Fitting a nanobody to the ribonuclease VapC

How does a binder cover greasy side chains without stranding the charges and backbone groups beside them? That is the problem posed by this largely helical site on ribonuclease VapC from an Alphaproteobacteria bacterium. Nothing here has been tested at the bench: the structures and all changes in binding are model predictions.

Target sequence: MNGGTVIVIDASVAVKWVLDEEGSEAAFALRAQQLAAPELWFVEAASALWSTASRRQISAPEAEERLKLLRSSPVQSLPILDDLASALRIANELRHPIYNCLYIAAALRLDTEVITADRRFVVACKDHRTFKPRVKLLGA

Starting nanobody: QVQLQESGGGLVQPGGSLRLSCAASGSIFSLLVLGWYRQPPGKQREWVATIFDTDFKRYADSVKGRFAISRDNAKNTVYLQMNDLKPEDTAVYYCNATFQGRQSWGQGTQVTVSS

Predicted structure:
């Protein structure tokens, strides 16, 4: 079992553990690694579940239950304040919303990468020498 | 830390069935999220099934309708019932447990599906 490498993930990956979506198998495969995320990931997961329920793919009570299931996830939640100043600098440099840049900031501090299922996040980093190698699409 | 021990692997013909068991140590079994992964020859470890600390279950597409995960909290054991086995199901099967973000893995049990 690999005990050495921590990988940063975001909510777009984590919700695939409780929603039957494209990429669920790749998301579950990541559970074999040590996983971390800024604590914001829970708010983003709740938002994704709400959106899924708004589209009637699950009921509102199911969305609430799925969020509870994510509480036991093997994701080390990271304090946000440690990375906030760096996230703001990254957001200014990428011209990208600070929420995703928190994940980049955490990955840089931990000397690792972010795995995301959000293609827009990956595209935002594609031309940046420093951040491109830090943000990878789930399953790529 | 939860200690896990798999059993029930073996050689079976295509179309056959096997039941894997994974015994877990400790008094927190009912709180564990439990899963099965497998590593086919020459391939990366892949996810098979998960049963959450409720009765919520998830399965990989390749095993839906053929495999069933279940748990017996009284025996501290999670099971994987594997039916209609195919040669592509050949792999080392690993038990996984998650508690409060910490994971434990078993040593694996070999399943071989061969004519």
């Amino acid at each position: 079992m690999n005990g050495g490498t921590v990988i940063v993930i975001d909510a777009s990956v984590a919700v695939k553990w409780v929603l039957d979506e494209e990429g669920s198998e790749a998301a579950f495969a990541l559970r074999a690694q040590q996983l971390a995320a800024p604590e914001l990931w829970f708010v983003e997961a709740a938002s994704a579940l709400w959106s899924t329920a708004s589209r009637r793919q699950i009921s509102a009570p199911e969305a609430e239950e799925r969020l509870k299931l994510l509480r036991s996830s093997p994701v080390q939640s990271l304090p946000i304040l440690d990375d906030l100043a760096s996230a703001l600098r990254i957001a200014n440099e990428l011209r990208h919303p600070i929420y995703n840049c928190l994940y980049i900031a955490a990955a840089l501090r931990l000397d690792t990468e972010v795995i995301t299922a959000d293609r827009r996040f990956v595209v935002a980093c594609k031309d940046h020498r420093t951040f491109k190698p830090r943000v990878k699409l789930l399953g790529a | 830390q939860v200690q896990l021990q798999e059993s029930g692997g073996g050689l079976v013909q295509p179309g056959g069935s096997l039941r894997l068991s994974c015994a877990a140590s400790g008094s927190i079994f009912s709180l564990l999220v439990l899963g099965w992964y497998r590593q086919p020859p020459g391939k990366q470890r892949e996810w098979v099934a998960t049963i959450f600390d409720t009765d919520f279950k998830r399965y990989a597409d390749s095993v839906k309708g053929r495999f069933a995960i279940s748990r017996d909290n009284a025996k501290n054991t999670v099971y994987l019932q594997m039916n209609d086995l195919k040669p592509e199901d050949t792999a080392v099967y690993y038990c996984n447990a998650t508690f409060q973000g910490r994971q434990s893995w078993g040593q694996g049990t070999q399943v071989t599906v061969s004519s």

Numbering is sequential along each chain, with no antibody scheme. Each round makes substitutions in the template, meaning the best nanobody so far. CDR1, CDR2 and CDR3 are its variable loops, and residues belong to the nanobody unless marked as the target's.

1. Q: What does F52W+D53F+R58S do in CDR2? F52 rests on target V18 and L69, and D53 grazes that leucine. R58 hydrogen-bonds to target S24 and the backbone of K16, W17 and L19, forms a salt bridge with target D20 and lies against target F28. A: Computed binding goes down sharply. The model cannot place the variant reliably, though losing the arginine's polar network is a plausible contributor.

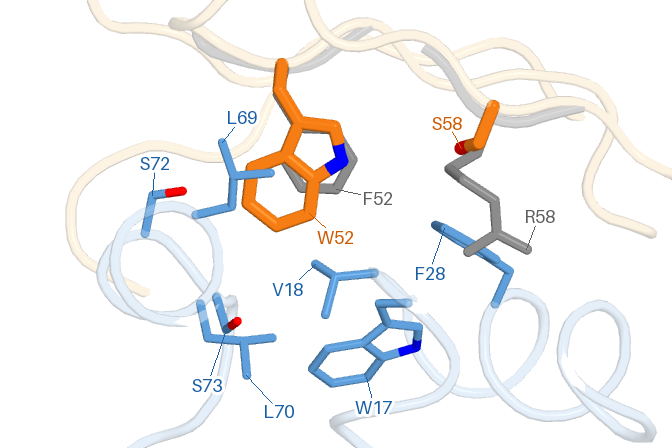
R58S and F52W overlaid on the template's pose, with old side chains gray, new ones orange and target residues, including W17, V18, F28 and L69, blue. Dashes in these pictures mark polar contacts in a single prediction; a bond that most other predictions lack is treated as absent in the text.

2. Q: How does T50W+F52V+Q103E fare? T50 in CDR2 touches target F28, and F52 covers target V18 and L69. Q103 in CDR3 hydrogen-bonds to the target's R31 backbone and meets its P74. A: It ranks far worse. No dependable pose emerges, so crowding by tryptophan or a gap left by valine remains conjecture.

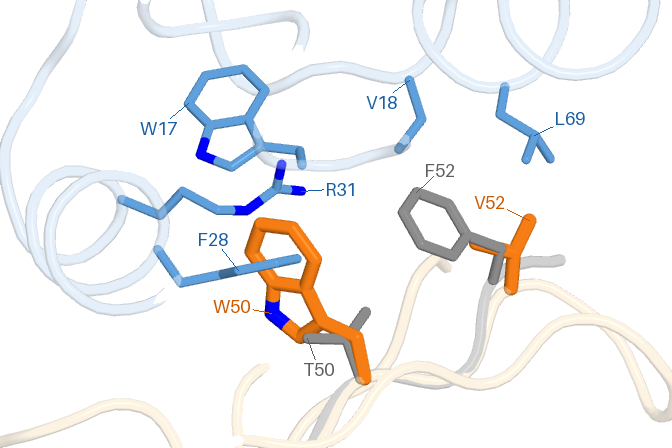
T50W and F52V overlaid on the template's pose, near target V18, F28, R31 and L69.

3. Q: What about F52L+T54R? F52 spans target V18 and L69, while T54, also in CDR2, just brushes the latter. A: This is a much poorer predicted binder. L52 retains only target L69 and R54 finds no lasting partner, although G101 gains a backbone hydrogen bond with target S72. Leucine may be too small to span the hydrophobic patch.

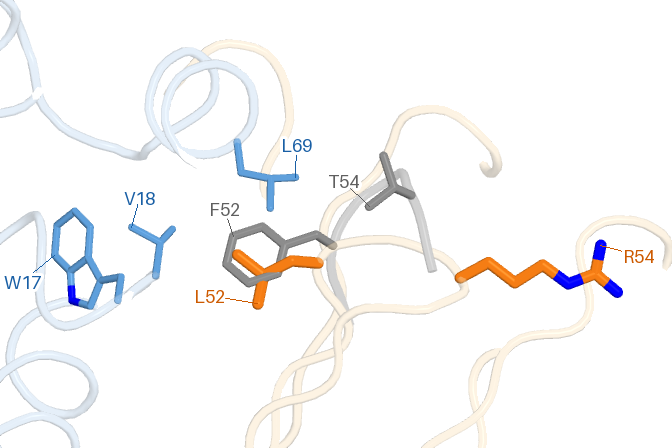
F52L and T54R beside target W17, V18 and L69.

4. Q: What follows from F52Y+Q103D? It adds a hydroxyl to the ring on target V18 and L69, and replaces the glutamine at target R31 and P74 with a shorter acid. A: The variant is far inferior by the score. Its placement is uncertain; a buried hydroxyl or an acid facing backbone oxygen could each be costly.

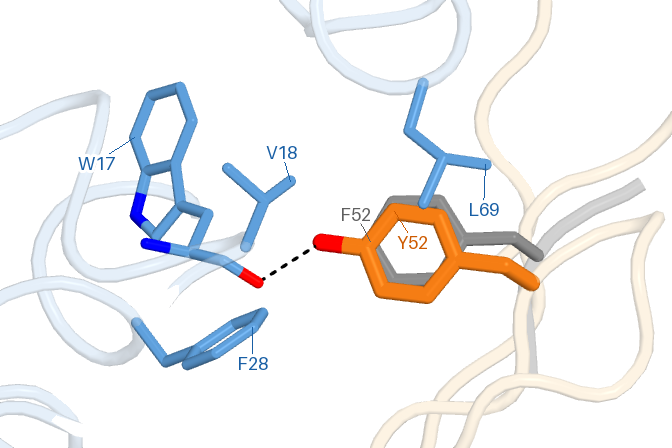
F52Y among target W17, V18, F28 and L69.

5. Q: Where does T54L+R58S land? T54 skims target L69, and R58 ties together the target's D20, S24, F28 and nearby backbone. A: Computed binding goes down. L54 now lies on target L69 and F52 reaches target F28, but S58 keeps only its contact with that ring. The added packing apparently cannot repay the lost polar bonds.

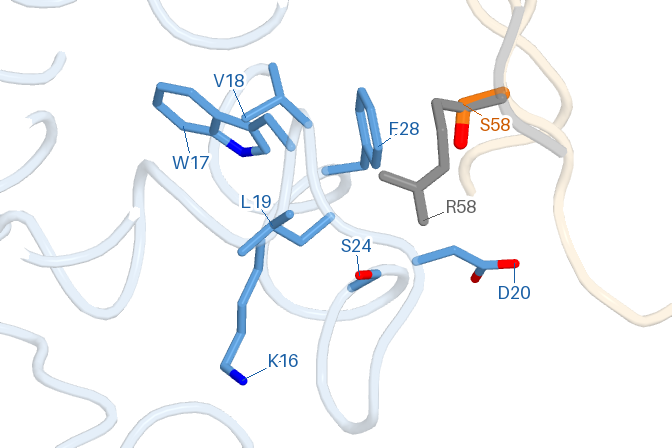
R58S with target K16, W17, L19, D20, S24 and F28.

6. Q: What happens with V33T+F99G? V33 in CDR1 lightly touches target R31 and S72, and F99 in CDR3 has no consistent partner. A: The design ranks better and becomes the template. T33 hydrogen-bonds to target S72, T98 bonds to that serine's backbone, and G101 pairs backbone to backbone with target S73. Threonine adds a hydroxyl at about valine's size, and glycine may let the loop settle closer, but their contributions cannot be separated.

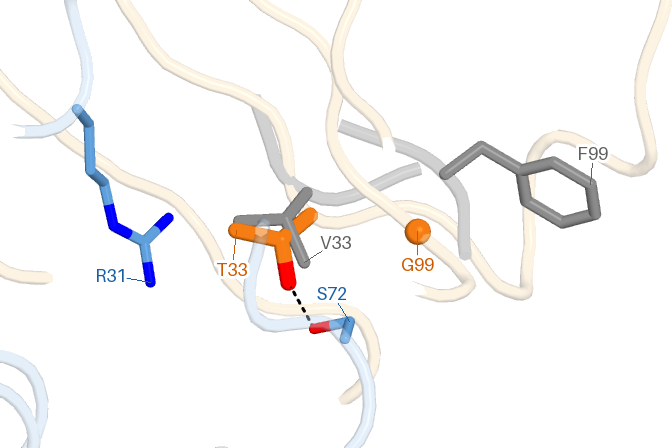
V33T and F99G near target R31 and S72.

7. Q: How does L31A+F52I+R58G compare? L31 in CDR1 grazes target S72, F52 sits on target V18 and L69, and R58 holds its network around target D20. A: It is a far poorer predicted binder. There is no trustworthy pose to inspect, but removing both the ring and the arginine probably strips away much of CDR2's grip.

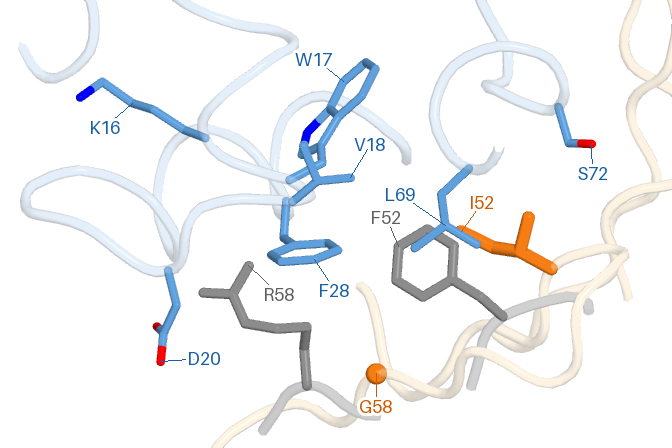
R58G and F52I with target W17, V18, D20, F28 and L69.

8. Q: What does Q100E do alone? Q100 in CDR3 only just reaches target R71. A: Computed binding is about the same, and the template stays. E100 brushes target R71 and S72 without forming a salt bridge, suggesting that nearby opposite charges are not enough.

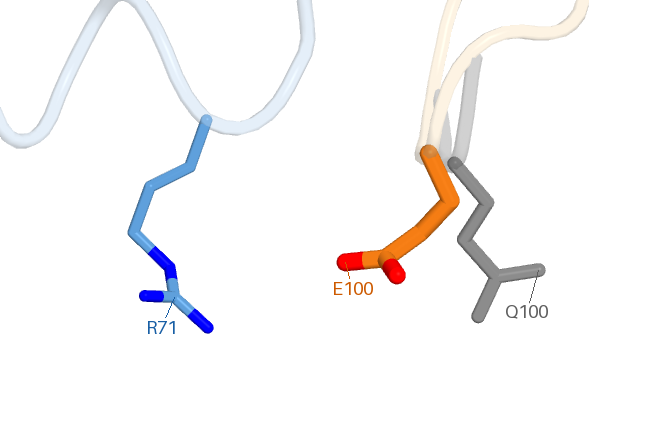
Q100E beside target R71.

9. Q: And T98H+G99D? T98 bonds to the target's S72 backbone and leans on its P74, while G99 skims target S72. A: This pair ranks worse. H98 keeps target P74 but bonds to the target's R31 backbone instead, and D99 has no stable contact. Despite new contacts from A60 and Q103, the T33 and G101 hydrogen bonds disappear, which may explain the decline.

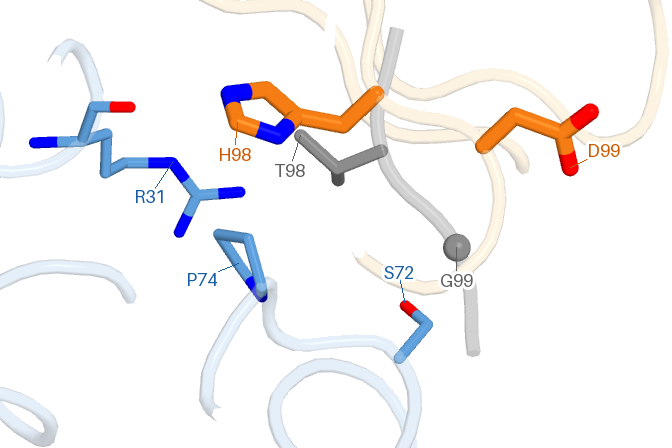
T98H and G99D near target R31, S72 and P74.

10. Q: What comes of F56W+G101I? F56 in CDR2 lies against target R66 and L69, and G101 in CDR3 shares a backbone hydrogen bond with target S73. A: The result is inferior by the score. W56 adds target V18, but F52 loses that contact and T54 slips off target L69. The hydrogen bonds from positions 33 and 101 also go. Either bulkier residue may be displacing its neighbours.

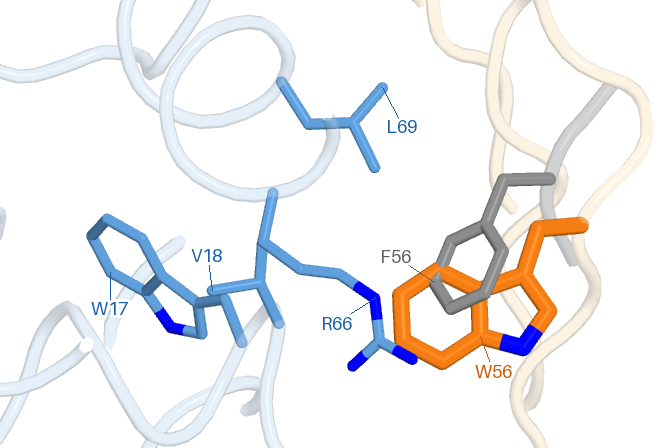
F56W with target W17, V18, R66 and L69.

11. Q: What is the effect of R58N+G99D? R58 engages the target's D20, S24, F28 and backbone, whereas G99 scarcely meets target S72. A: Computed binding goes down steeply. N58 keeps only target F28, presumably lacking arginine's reach and charge. T33, T98 and G101 lose their bonds to target S72 and S73, although G101 finds a new one to the target's S72 backbone.

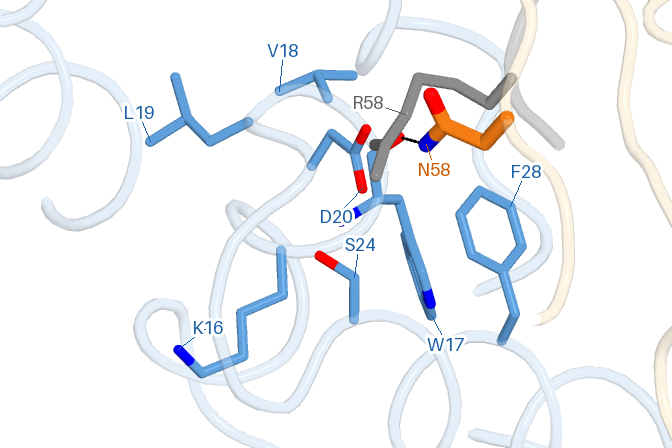
R58N with target K16, W17, L19, D20, S24 and F28.

12. Q: How does F52Y+R58G+T98K turn out? F52 covers target V18 and L69, R58 bonds around target D20, and T98 contacts target S72 and P74. A: It ranks far worse. The model settles on no convincing arrangement, so contacts cannot tell us which substitution matters most.

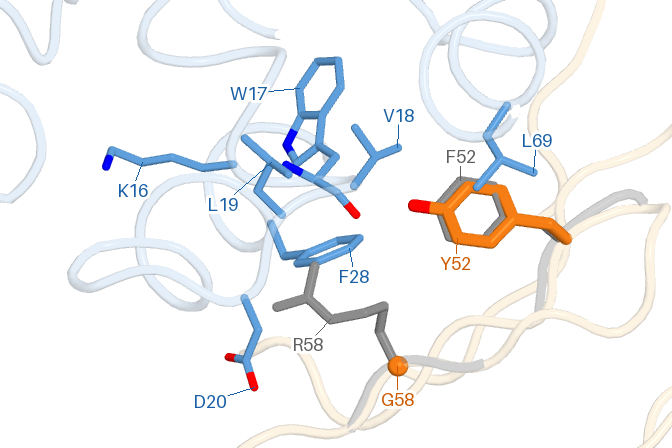
R58G and F52Y overlaid on the template's pose, near target W17, V18, D20, F28 and L69.

13. Q: What about R102S? This CDR3 arginine makes only glancing contact with target P74. A: The variant is a better predicted binder and takes over as template. S102 merely brushes target S73 and P74, so contacts do not explain the gain. Perhaps the loop benefits from shedding a long, charged side chain with no partner.

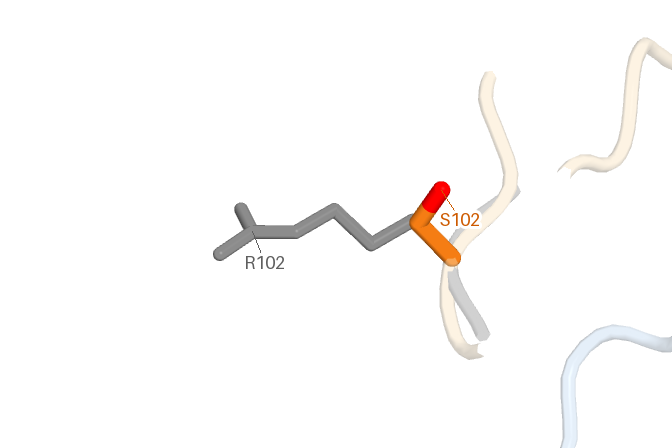
R102S, with no target residue near enough to draw.

14. Q: Where does L31I+R58I+G99M rank? L31 grazes target S72, G99 skims target R71 through P74, and R58 bonds to the target's D20, S24 and backbone. A: It is far inferior by the score. I58 lies against target D20 and F28, but a hydrocarbon cannot replace the polar bonds, a likely cost. I31 has no settled contact, M99 touches only lightly, and the T33 and G101 hydrogen bonds are lost.

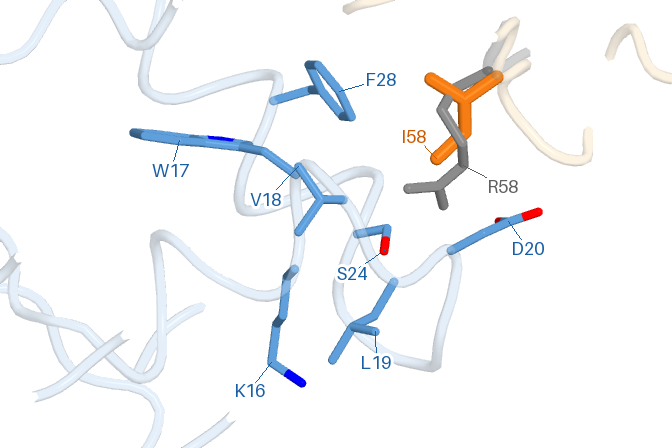
R58I with target K16, W17, D20, S24 and F28.

15. Q: What does T50V+F52L+G101Y bring? T50 meets target F28, F52 meets target V18 and L69, and G101 bonds to the target's S73 backbone. A: Computed binding goes down a long way. V50 keeps its contact, but L52 again misses target V18 and Y101 only grazes target S73. The unchanged R58 loses its salt bridge and backbone bonds, suggesting that the disturbance spreads across the interface.

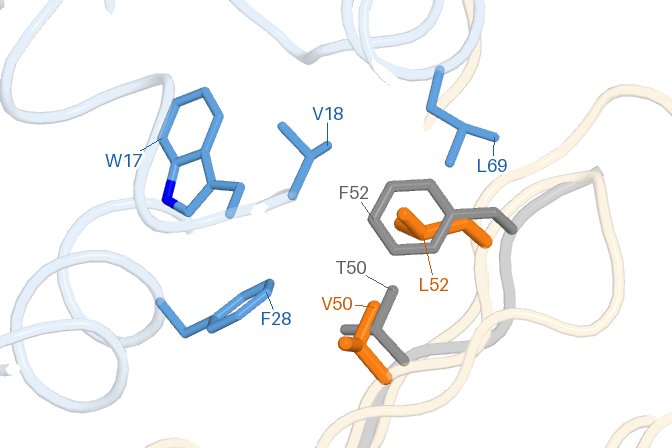
F52L and T50V among target W17, V18, F28 and L69.

16. Q: How does Q100E behave with S102 in place? Q100 now lightly touches target R71, S72 and S73. A: It ranks about level with the template and is not kept. E100 makes the same faint contacts, so its charge seems to go unused.

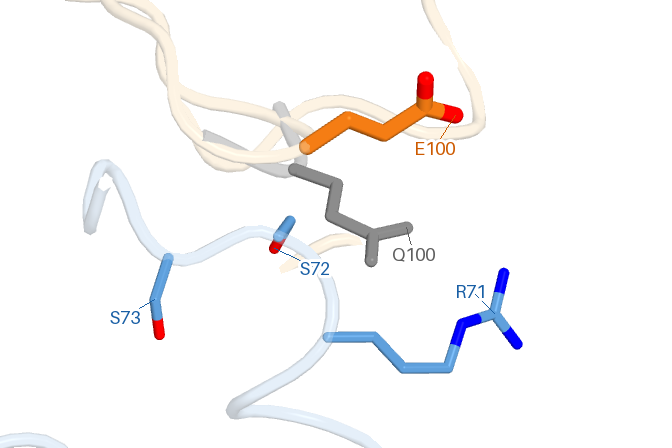
Q100E near target R71, S72 and S73.

17. Q: What happens with T54E+Q100E+Q103L? T54 rests on target L69, and Q100 skims target R71 through S73. Q103 bonds to the backbone of target R31 and Q33 and touches target P74. A: The design is superior by the score and becomes the template. E100 forms a salt bridge with target R71, L103 lies against target Q33, and E54 has no persistent contact. Y37 gains target A32, and F52 gains target W17 and F28. Since Q100E alone changes little, its companions may shift the fit so that the charges can pair.

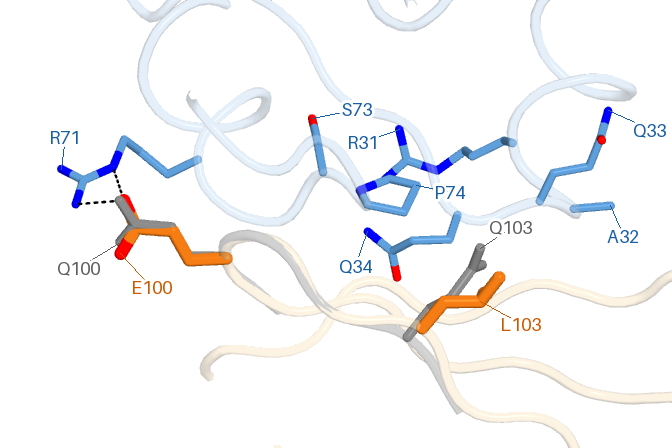
Q103L and Q100E with target R31, A32, Q33, R71 and P74.

The best design comes from round 17 and carries V33T+T54E+F99G+Q100E+R102S+Q103L. It is a far better predicted binder than the start, and its interface is modelled with confidence.

Final nanobody: QVQLQESGGGLVQPGGSLRLSCAASGSIFSLLTLGWYRQPPGKQREWVATIFDEDFKRYADSVKGRFAISRDNAKNTVYLQMNDLKPEDTAVYYCNATGEGSLSWGQGTQVTVSS

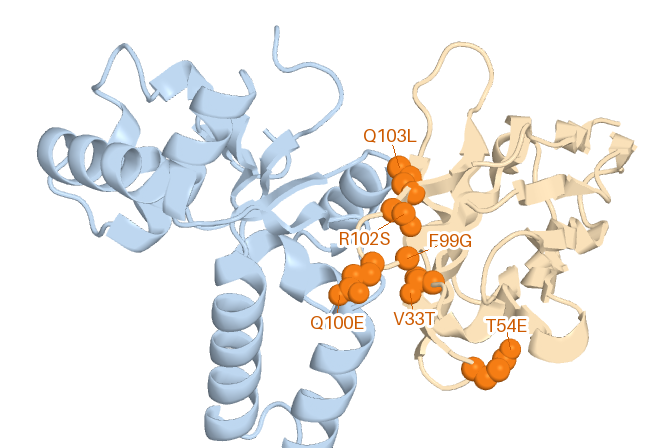
The whole final complex, with the target pale blue, the nanobody pale orange and side chains that differ from the start as orange spheres.

What does this target want? In CDR2, the predictions favor phenylalanine at 52, covering target W17, V18, F28 and L69, and arginine at 58, which can pair with target D20 while donating hydrogen bonds to the target's S24 and backbone. Every variant replacing either ranks worse, though neither is ever changed alone. T50 and F56 extend the packing, supported by framework Y37, W47 and W105 around target F28 and A32.

Along target S72 to P74, the predictions favor small residues and close hydrogen bonding: threonines at 33 and 98, glycines at 99 and 101, and serine over arginine at 102, the only gain traced to a single substitution. Glutamate at 100, facing target R71, is favored in combination with E54 and L103.

The predictions argue against reshaping the ring at 52, shortening the side chain at 58, or adding bulk at 98, 99 and 101, although this evidence comes from combined substitutions. Extra hydrophobic contact does not appear to compensate for breaking the polar bonds around target D20 or target S72 and S73.